# Mutating an antibody Fv against Maribacter thioredoxin

A lysine on a loop of Maribacter thioredoxin lay at the center of the site studied here, between a helix rich in basic side chains and a strand carrying a glutamate. The binder was an antibody Fv. All structures and effects described below were computed, by predicting each complex and evaluating its interface, and none was measured.

Target sequence: MKKSFKKNIGSDIPSLVHFYANWCTPCKLMTPILEQIEEEMGESLNVVEIDVEAKKKLARRYKIKSLPTLLIFKNGEPLWRQSGMIQKDDIKKAIIEFT

Starting Fv: VH: EVQLVESGGGLVKPGGSLRLSCAASGYTFRLYIIHWVRQAPGKGLEWIGYIFSDGSQIHYNEKFKTRFTISVDKAKNSAYLQMNSLRAEDTAVYYCTREVMRISGLDYWGQGTLVTVSS VL: DIQMTQSPSSLSASVGDRVTITCRASEDIDDFLAWYQQKPGKVPKLLIYDADNLQTGVPSRFSGTGSGTDYTLTISSLQPEDVATYFCQQNDFGPLTFGQGTKLEIK

Predicted complex (target, then binder):
């Protein structure tokens, strides 16, 4: 997981990272939205799902204090962060800004 | 090259207010965390709080939460520390410093700005 | 709040000596620990991050070890330019805290 996450966020294409937990009801609504975005953007986007209960140290590193939280990474750098529910179109706008 | 430059320090009477600025340069806009840390003369380092460079998250040392406010102006690439109801024990050099989140450490520090609270 | 306790508060050593400084956290901080050097009249400088990773540009005589609650900074062969105060700092979620500092002098 560490190697896979680090490799994904180091890519020169954007990585959309979703921090979630199984007990998080809004997170469950986010998953199909992210699947639609992934299908629409194809090879232009990496989508990564991080379970904060399974990856507690990673969640602590990025100061994940509420769920859901989305981050966009490119070349190892965090570029954008959003906590709470957000509309599909606003997520796509954020991705495009950093493409 | 990354640079952080603090300004706004000076002499102020007890009960007064002062606003410190931290201007960041030498990197493209990225999501970073700016911390404020102070050091009283001859003393150790004391963490005040942090703010994400986009303003999305702010966290304070509870000791300062009622008197100090941290903010950011993304357009100016700057962070601010507003200090109210200043006391003699607030006399210190105030630093801004950066955290990039990939590591557990504050990798760039400004030169500091001296705040002196005295009658 | 996680308290950080450094030992010793001060020490004197000779050039070439191996120096160790310890830092104890009041609870497990899972390697979210950094070490800083502050030379007289200068600003703090990051030496070690994530407990054992050497920051770029820091001489290889510096190293960090430890885990859980107990962490150590080592200078393998003390040099004159290492006169400074050294601080540990935890960043394990919530309020960040620094150790009280260790003042290192040359005999």
């Amino acid at each position: 997981m560490k190697k896979s996450f680090k490799k994904n966020i180091g890519s020169d294409i954007p990585s959309l990272v979703h921090f979630y937990a199984n007990w998080c009801t809004p997170c469950k609504l986010m998953t199909p939205i992210l699947e639609q975005i992934e299908e629409e953007m194809g090879e232009s986007l990496n989508v990564v799902e991080i379970d904060v209960e399974a990856k507690k140290k990673l969640a602590r590193r990025y100061k994940i204090k509420s769920l859901p939280t989305l981050l966009i990474f490119k070349n190892g750098e965090p570029l954008w962060r959003q906590s709470g529910m957000i509309q599909k179109d606003d997520i796509k706008k954020a991705i495009i800004e950093f493409t | 090259e990354v640079q952080l430059v603090e300004s706004g320090g000076g002499l102020v009477k007890p009960g007064g207010s002062l606003r410190l600025s931290c201007a960041a340069s030498g990197y493209t806009f990225r999501l970073y965390i700016i911390h404020w840390v102070r050091q009283a003369p001859g003393k150790g380092l004391e963490w005040i709080g942090y703010i994400f460079s986009d303003g999305s998250q702010i966290h304070y040392n509870e000791k300062f939460k009622t008197r100090f406010t941290i903010s950011v102006d993304k357009a100016k690439n700057s962070a601010y520390l507003q200090m109210n109801s200043l006391r003699a024990e607030d006399t210190a050099v105030y630093y801004c410093t950066r955290e990039v989140m990939r590591i557990s450490g504050l990798d760039y520090w400004g030169q500091g700005t001296l705040v002196t609270v005295s009658s | 709040d996680i308290q950080m306790t450094q030992s010793p508060s001060s020490l004197s050593a000779s050039v070439g000596d191996r120096v160790t400084i310890t830092c104890r956290a009041s609870e497990d901080i899972d390697d979210f620990l950094a070490w800083y050097q502050q030379k007289p009249g200068k600003v703090p400088k990051l030496l070690i991050y994530d407990a054992d990773n050497l920051q770029t540009g820091v001489p290889s005589r510096f190293s960090g070890t430890g885990s859980g609650t107990d962490y150590t900074l080592t200078i393998s062969s003390l040099q004159p330019e290492d006169v400074a105060t050294y601080f540990c700092q935890q960043n394990d979620f919530g309020p960040l805290t620094f150790g009280q500092g260790t003042k290192l002098e040359i005999k």

Numbering is sequential along each chain. Heavy-chain and light-chain residues are marked HC and LC, and unmarked residues belong to the target. The central lysine, Lys63, shared its loop with Ile64 and Lys65; the helix supplied Lys57, Arg60, Arg61 and Tyr62, and the strand ran from Glu77 to Arg81. Each design was made from, and compared with, the best so far, called the reference.

## Design 1: HC Leu31 to Phe, HC Ser104 to Pro

HC Leu31, in CDR-H1, lay against Leu79 and Arg81 and shared a backbone hydrogen bond with Pro78, while HC Ser104, in CDR-H3, grazed Arg61. Their mutation to Phe and Pro was disfavored by the calculation. The proline rested on Arg61, but the phenylalanine kept only Arg81, suggesting a poorer fit along the strand.

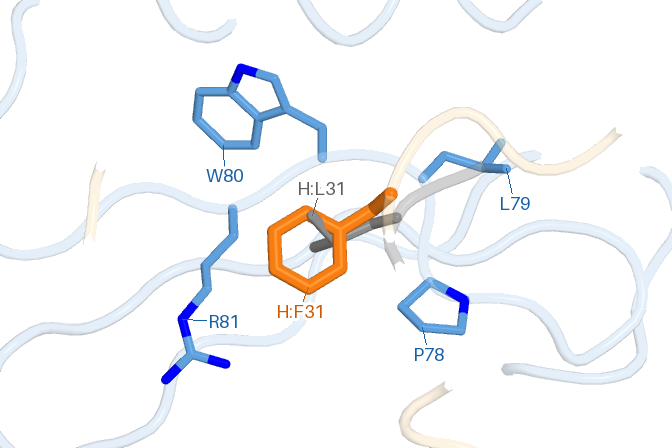
HC Leu31 to Phe beside Pro78, Leu79, Trp80 and Arg81, with the old side chain gray, the new one orange and the target's residues blue. Throughout, dashed lines are the polar contacts of just the one model drawn; a bond that most other predictions lack is treated as absent in the text.

## Design 2: HC Arg30 to Glu, HC Leu31 to Asp, HC Phe52 to Leu

HC Arg30 touched Glu77, HC Leu31 followed the strand, and HC Phe52, in CDR-H2, contacted Lys63 and Arg81. With Glu, Asp and Leu in their places, predicted binding was far weaker. No reliable pose emerged, although placing carboxylates near Glu77 could plausibly cause repulsion.

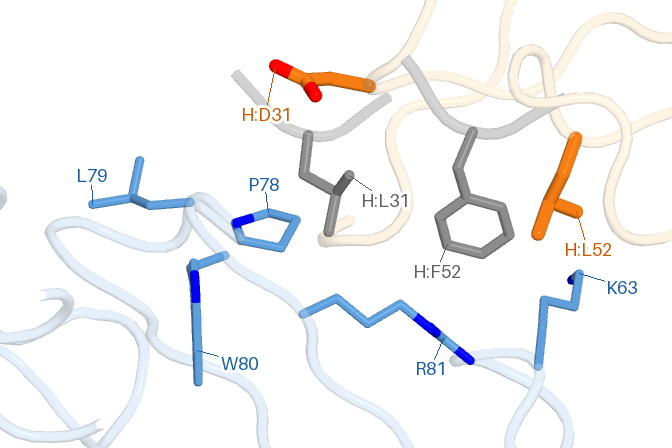
HC Leu31 to Asp and HC Phe52 to Leu, with Lys63 and Pro78 through Arg81.

## Design 3: HC Phe52 to Tyr, HC His59 to Gln, LC Phe32 to Gln

Besides HC Phe52, this design altered HC His59, which hydrogen-bonded to Lys65, and LC Phe32, which covered Lys57, Arg60 and Arg61 from CDR-L1. The combination was predicted to destabilize the complex greatly. The binder's placement was uncertain, so no individual cause could be identified.

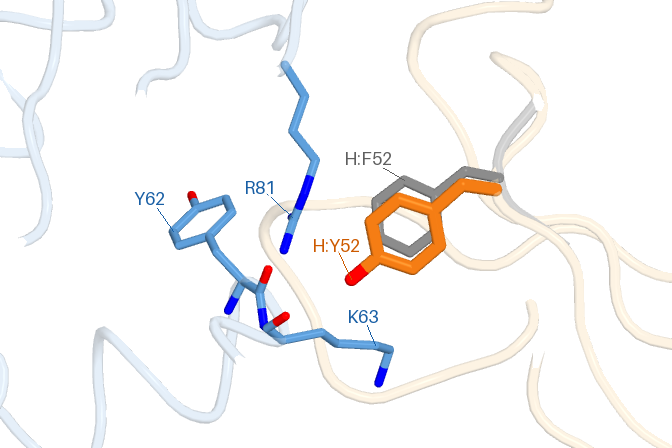
HC Phe52 to Tyr, overlaid on the reference pose near Tyr62, Lys63 and Arg81.

## Design 4: HC Arg102 to Tyr, LC Phe93 to Ala

HC Arg102, in CDR-H3, formed a salt bridge with Glu77 and a backbone hydrogen bond with Arg61. LC Phe93, in CDR-L3, spanned Arg60, Lys63, Ile64 and Lys65. The Tyr and Ala variant was predicted to bind more weakly. The tyrosine met Tyr62 and Pro78, and the alanine made no lasting contact; the lost charge pair and the lost ring could both have mattered.

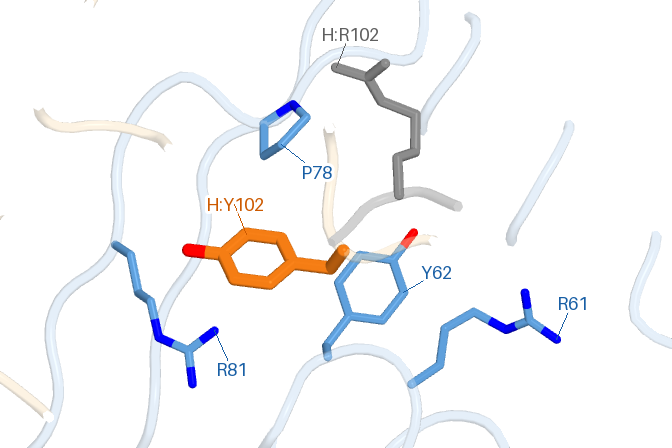
HC Arg102 to Tyr near Arg61, Tyr62, Pro78 and Arg81, with the old binder overlaid on the new pose.

## Design 5: HC Gln57 to Ser, LC Phe32 to Leu

HC Gln57, in CDR-H2, hydrogen-bonded to the Lys63 backbone and touched Lys65, while LC Phe32 faced the helix. The calculation strongly disfavored shortening them to Ser and Leu. It gave no dependable pose from which to read a reason.

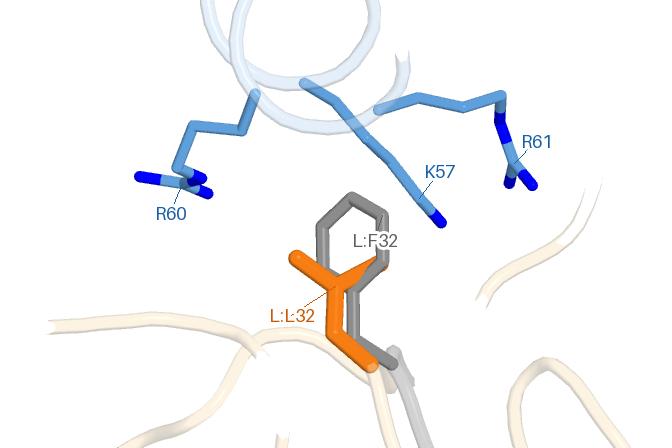
LC Phe32 to Leu facing Lys57, Arg60 and Arg61.

## Design 6: HC Leu31 to Phe, HC Phe52 to Tyr

Both mutated residues had contacted Arg81, with HC Phe52 also bordering Lys63. Together, Phe and Tyr were predicted to weaken binding sharply, and the pose was unresolved. Because the same phenylalanine had allowed a pose in design 1, suspicion fell on the added hydroxyl, though it was not tested alone.

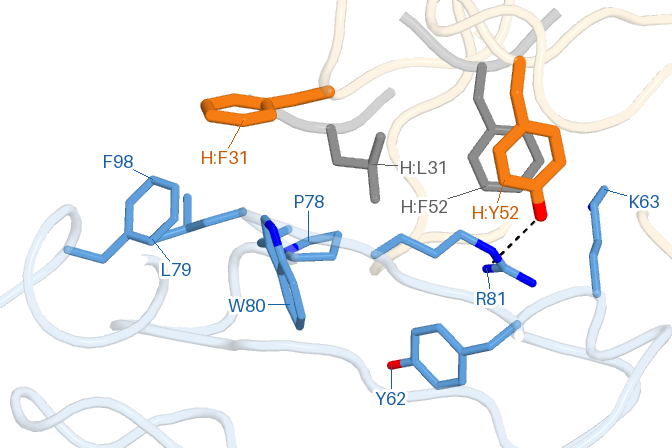
HC Leu31 to Phe and HC Phe52 to Tyr, with target residues including Tyr62, Lys63, Leu79 and Arg81.

## Design 7: LC Phe32 to Leu, LC Asp92 to Gly

LC Phe32 lay across the helix, where LC Asp92 formed a salt bridge with Arg60. Replacing them with Leu and Gly was predicted to destabilize the complex. The leucine reached only Arg60, which the glycine scarcely met, and the Lys57 salt bridge passed from LC Asp30 to LC Asp31. A flat ring probably covers these long basic side chains better than a branched chain does.

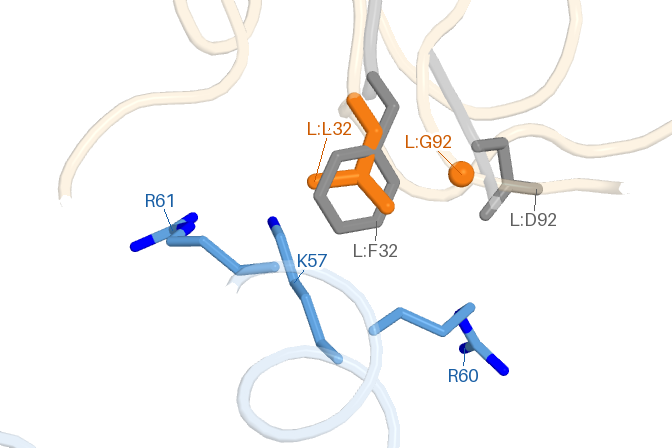
LC Phe32 to Leu and LC Asp92 to Gly beside Lys57, Arg60 and Arg61.

## Design 8: HC Gly105 to Ser, LC Asp30 to Tyr

HC Gly105 had no regular partner on the target, whereas LC Asp30 formed salt bridges with Lys57 and Arg60. The Ser and Tyr variant was predicted to bind more tightly and became the reference.

The tyrosine kept a backbone hydrogen bond to Lys57 and lay against Arg60, while LC Asp31 took up the Lys57 salt bridge. New hydrogen bonds joined HC Ser104 to Arg61 and HC Arg30 to the Leu79 backbone, although HC Met101 left Pro78. Aromatic packing may have been added at little electrostatic cost. The serine stayed clear of the target but could have helped by shaping CDR-H3.

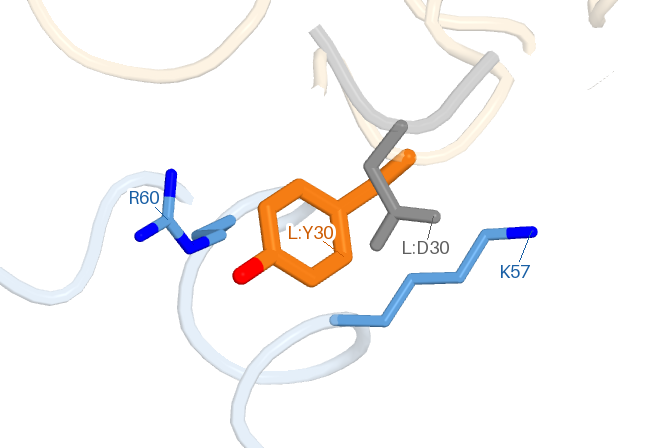
LC Asp30 to Tyr beside Lys57 and Arg60.

## Design 9: HC Leu31 to Arg, HC Ser104 to His, LC Asp31 to Tyr

In the new reference, HC Leu31 touched Leu79, HC Ser104 bonded to Arg61, and LC Asp31 paired with Lys57. Substituting Arg, His and Tyr was heavily disfavored by the calculation. No trustworthy pose resulted, but adding a positive charge and removing a negative one may have suited this basic site poorly.

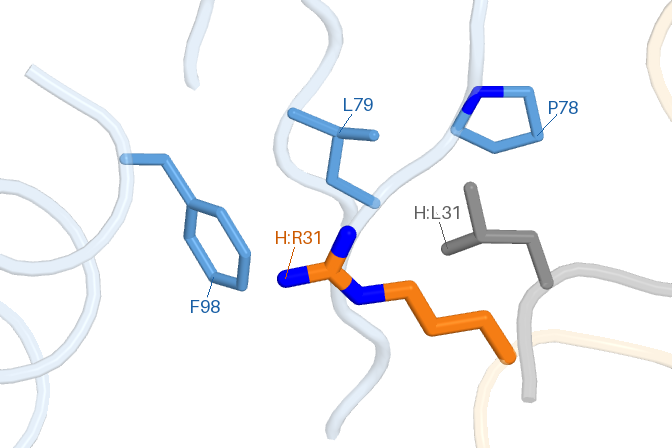
HC Leu31 to Arg with Pro78, Leu79 and Phe98.

## Design 10: HC Glu99 to Asp, HC Arg102 to Asn, HC Ile103 to Trp

Within CDR-H3, HC Glu99 paired with Lys63, HC Arg102 paired with Glu77, and HC Ile103 brushed Arg61. The mutated loop was predicted to bind much more weakly. Its position could not be established; conceivably, the shorter aspartate and neutral asparagine compromised both salt bridges.

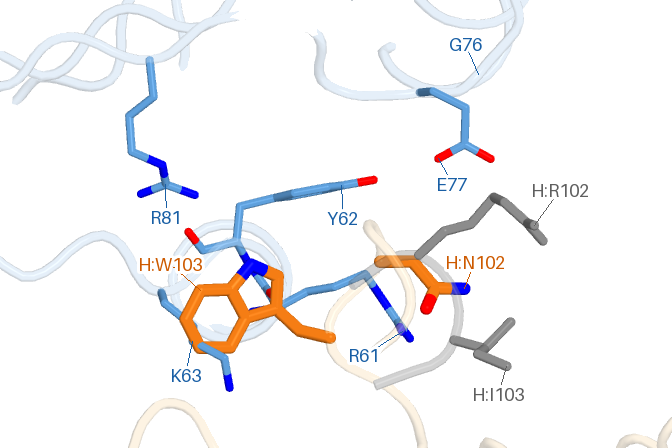
HC Arg102 to Asn and HC Ile103 to Trp, overlaid on the reference pose near Arg61, Tyr62, Lys63 and Glu77.

## Design 11: HC Met101 to Tyr, HC Arg102 to Trp, LC Phe93 to Glu

HC Met101 rested on Tyr62, HC Arg102 linked Arg61 and Glu77, and LC Phe93 covered the loop. Introducing Tyr, Trp and Glu brought a large predicted destabilization. The tyrosine met Glu77 and Pro78, the tryptophan reached as far as Leu71 and Phe73, and the glutamate paired with Arg60. These gains apparently could not offset losing the Glu77 salt bridge, the LC Phe93 ring and hydrogen bonds including that from LC Asn91 to Lys63.

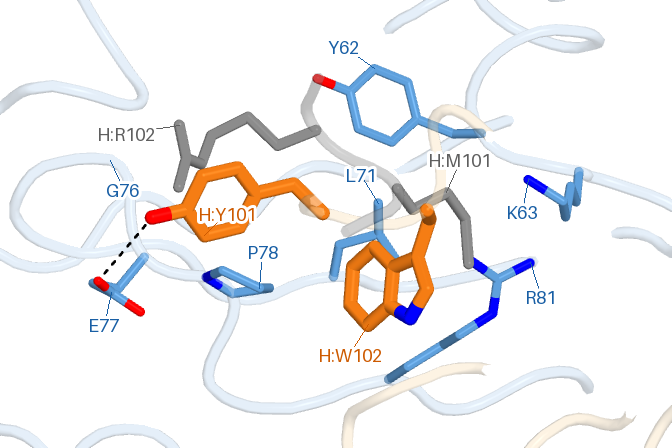
HC Arg102 to Trp and HC Met101 to Tyr near Tyr62, Leu71, Glu77 and Pro78, with the old binder overlaid on the new pose.

## Design 12: HC Gln57 to Trp, HC Ser104 to Gln, LC Asp31 to Gln

HC Gln57 now only skimmed the target, while HC Ser104 and LC Asp31 held Arg61 and Lys57. The calculation disfavored this set of mutations by a wide margin. The tryptophan met Lys65 as HC His59 lost it, and neither new glutamine preserved its predecessor's polar bond, which probably contributed.

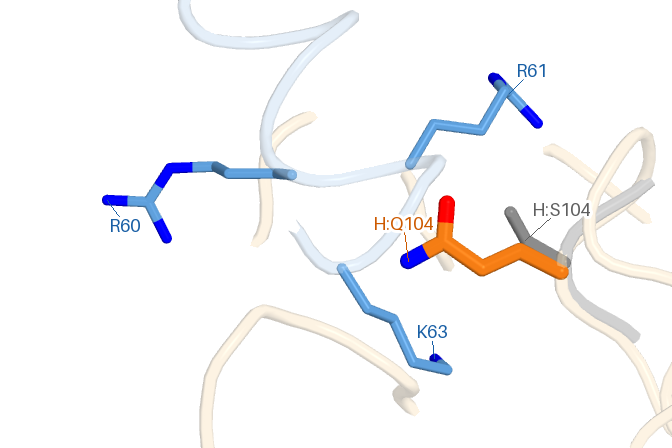
HC Ser104 to Gln near Arg60, Arg61 and Lys63.

## Design 13: HC His59 to Gly, HC Glu99 to Tyr, LC Tyr30 to Glu

HC His59 touched Lys65, HC Glu99 paired with Lys63, and LC Tyr30 lay on Arg60. With Gly, Tyr and Glu, far weaker binding was predicted. The glycine lost contact and the glutamate kept only the backbone bond to Lys57. Lys63 touched the new tyrosine but lost its salt bridge and its contacts with HC Tyr50 and LC Asn91, likely leaving its charge poorly satisfied.

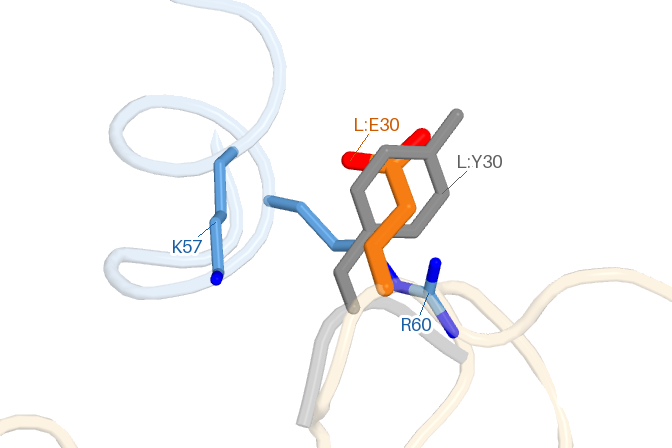
LC Tyr30 to Glu beside Lys57 and Arg60.

## Design 14: HC Leu31 to Tyr, HC Phe52 to Leu, LC Asp50 to Leu

HC Leu31 contacted Leu79, HC Phe52 flanked Lys63, and LC Asp50, in CDR-L2, formed a salt bridge with Arg61. Their replacement was predicted to destabilize the complex severely. The tyrosine touched Glu77 and Leu79, but HC Leu52 retained only Arg81 and LC Leu50 hardly reached Arg61. HC Arg102 also lost its bonds to Arg61 and Glu77, suggesting that the disruption had spread.

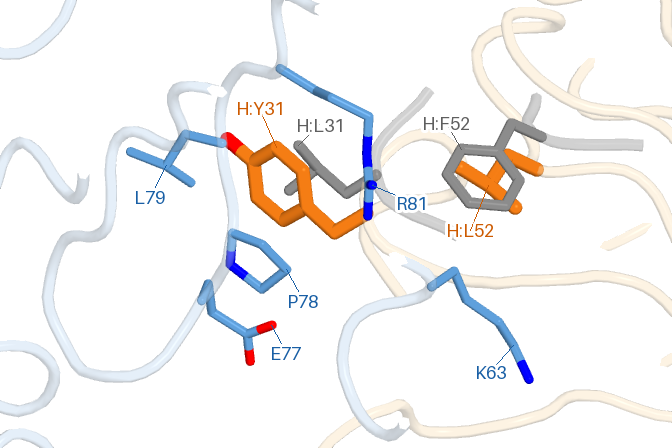
HC Leu31 to Tyr and HC Phe52 to Leu, with Lys63, Glu77, Leu79 and Arg81.

## Design 15: HC Leu31 to Asn, HC Tyr50 to Phe, HC Ile103 to Ala

These residues had touched Leu79, Lys63 and, faintly, Arg61, respectively. The Asn, Phe and Ala variant was disfavored by the calculation. Those contacts persisted, and the asparagine added a hydrogen bond to Glu77, while HC Arg30 lost its bond to Leu79. The contacts offered no clear explanation.

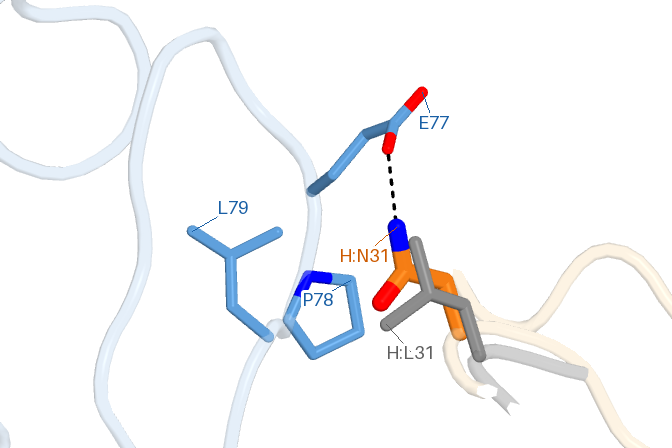
HC Leu31 to Asn beside Glu77, Pro78 and Leu79.

## Design 16: HC Ile33 to Thr, HC Phe52 to Tyr

HC Ile33 and HC Phe52 both lay against Lys63, and each mutation introduced a hydroxyl. Predicted binding fell steeply. As in the earlier designs containing HC Tyr52, no convincing pose was found, hinting that the lysine's hydrocarbon stem prefers nonpolar neighbors at these positions.

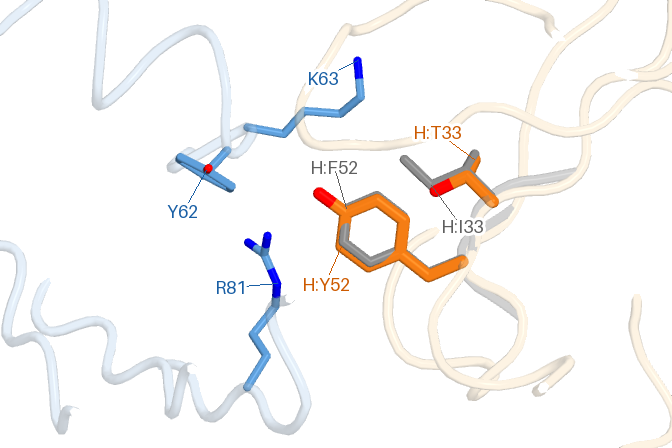
HC Phe52 to Tyr and HC Ile33 to Thr, overlaid on the reference pose near Tyr62, Lys63 and Arg81.

## Design 17: HC Phe29 to Tyr, HC Gln57 to Leu, HC Arg102 to Lys

HC Phe29 made no consistent contact, HC Gln57 skimmed Lys63, Lys65 and Arg81, and HC Arg102 bonded to Arg61 and Glu77. Mutation to Tyr, Leu and Lys was predicted to stabilize the complex, and this design became the reference.

The lysine preserved both of the arginine's bonds, the leucine settled on Lys65 in place of HC His59, and the tyrosine grazed Leu79. HC Leu31 gained Trp80 and HC Met101 regained Pro78, although the bonds from HC Arg30 to Leu79 and LC Asp31 to Lys57 disappeared. Better nonpolar packing around a conserved charge pair was a plausible reason, but no mutation could be credited alone.

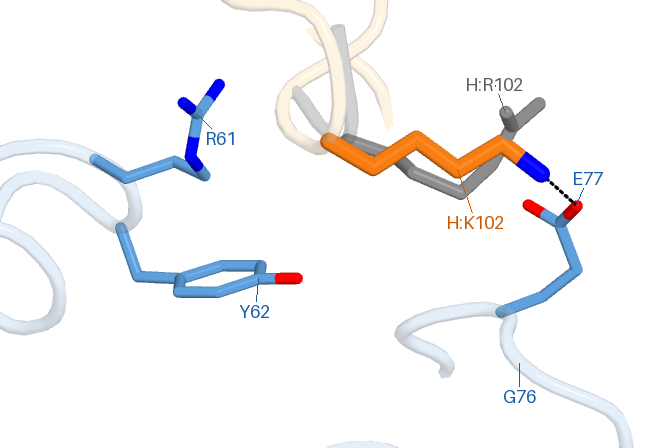
HC Arg102 to Lys with Arg61, Tyr62, Gly76 and Glu77.

## Design 18: HC Arg30 to Leu, HC Leu31 to Trp

HC Arg30 now formed a salt bridge with Glu77, and HC Leu31 lay along Pro78, Leu79 and Trp80. Substituting Leu and Trp left predicted binding essentially unchanged, and the reference was retained. The leucine still touched Glu77, while the tryptophan kept the Pro78 backbone bond and extended to Arg81. Broader packing may have balanced the lost salt bridge.

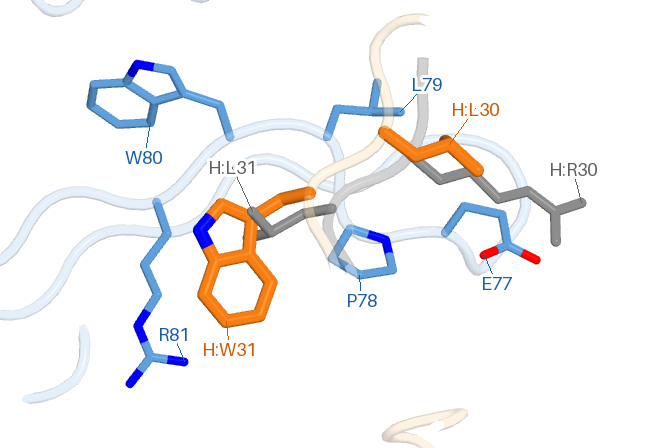
HC Leu31 to Trp and HC Arg30 to Leu along the strand from Glu77 to Arg81.

## The resulting Fv

The best design overall was design 17, which carried HC Phe29 to Tyr, HC Gln57 to Leu, HC Arg102 to Lys, HC Gly105 to Ser and LC Asp30 to Tyr. Its interface was modelled with confidence, and it was predicted to bind far more tightly than the starting Fv.

Final Fv: VH: EVQLVESGGGLVKPGGSLRLSCAASGYTYRLYIIHWVRQAPGKGLEWIGYIFSDGSLIHYNEKFKTRFTISVDKAKNSAYLQMNSLRAEDTAVYYCTREVMKISSLDYWGQGTLVTVSS VL: DIQMTQSPSSLSASVGDRVTITCRASEDIYDFLAWYQQKPGKVPKLLIYDADNLQTGVPSRFSGTGSGTDYTLTISSLQPEDVATYFCQQNDFGPLTFGQGTKLEIK

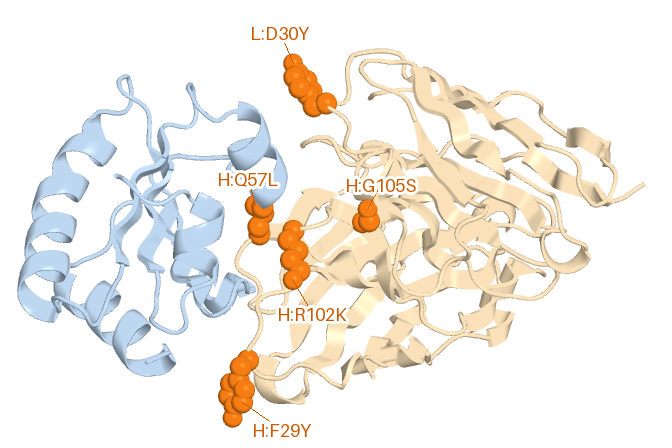
The final complex, with the target pale blue, the binder pale orange and side chains differing from the start as orange spheres.

## What the predictions favored

Because mutations came in groups, these preferences remain inferences. The predictions favored enclosing Lys63, with HC Glu99 and LC Asn91 as polar partners and HC Ile33, HC Tyr50, HC Phe52 and LC Phe93 as packing surfaces. On the helix, they favored aromatic rings at LC positions 30 and 32, alongside carboxylates at LC 50 and 92 for Arg61 and Arg60, and a small serine at HC 104. Glu77 was best met by a long cationic side chain at HC 102. Leucine at HC 57 suited Lys65, and leucine at HC 31 suited the strand, with tryptophan tolerated there alongside HC Leu30.

The calculation disfavored every design that replaced HC Phe52, LC Phe32 or LC Phe93, neutralized HC 102, or put a charge at HC 31. It likewise argued against giving up the salt bridges to Lys63 and Arg61 in exchange for bulk.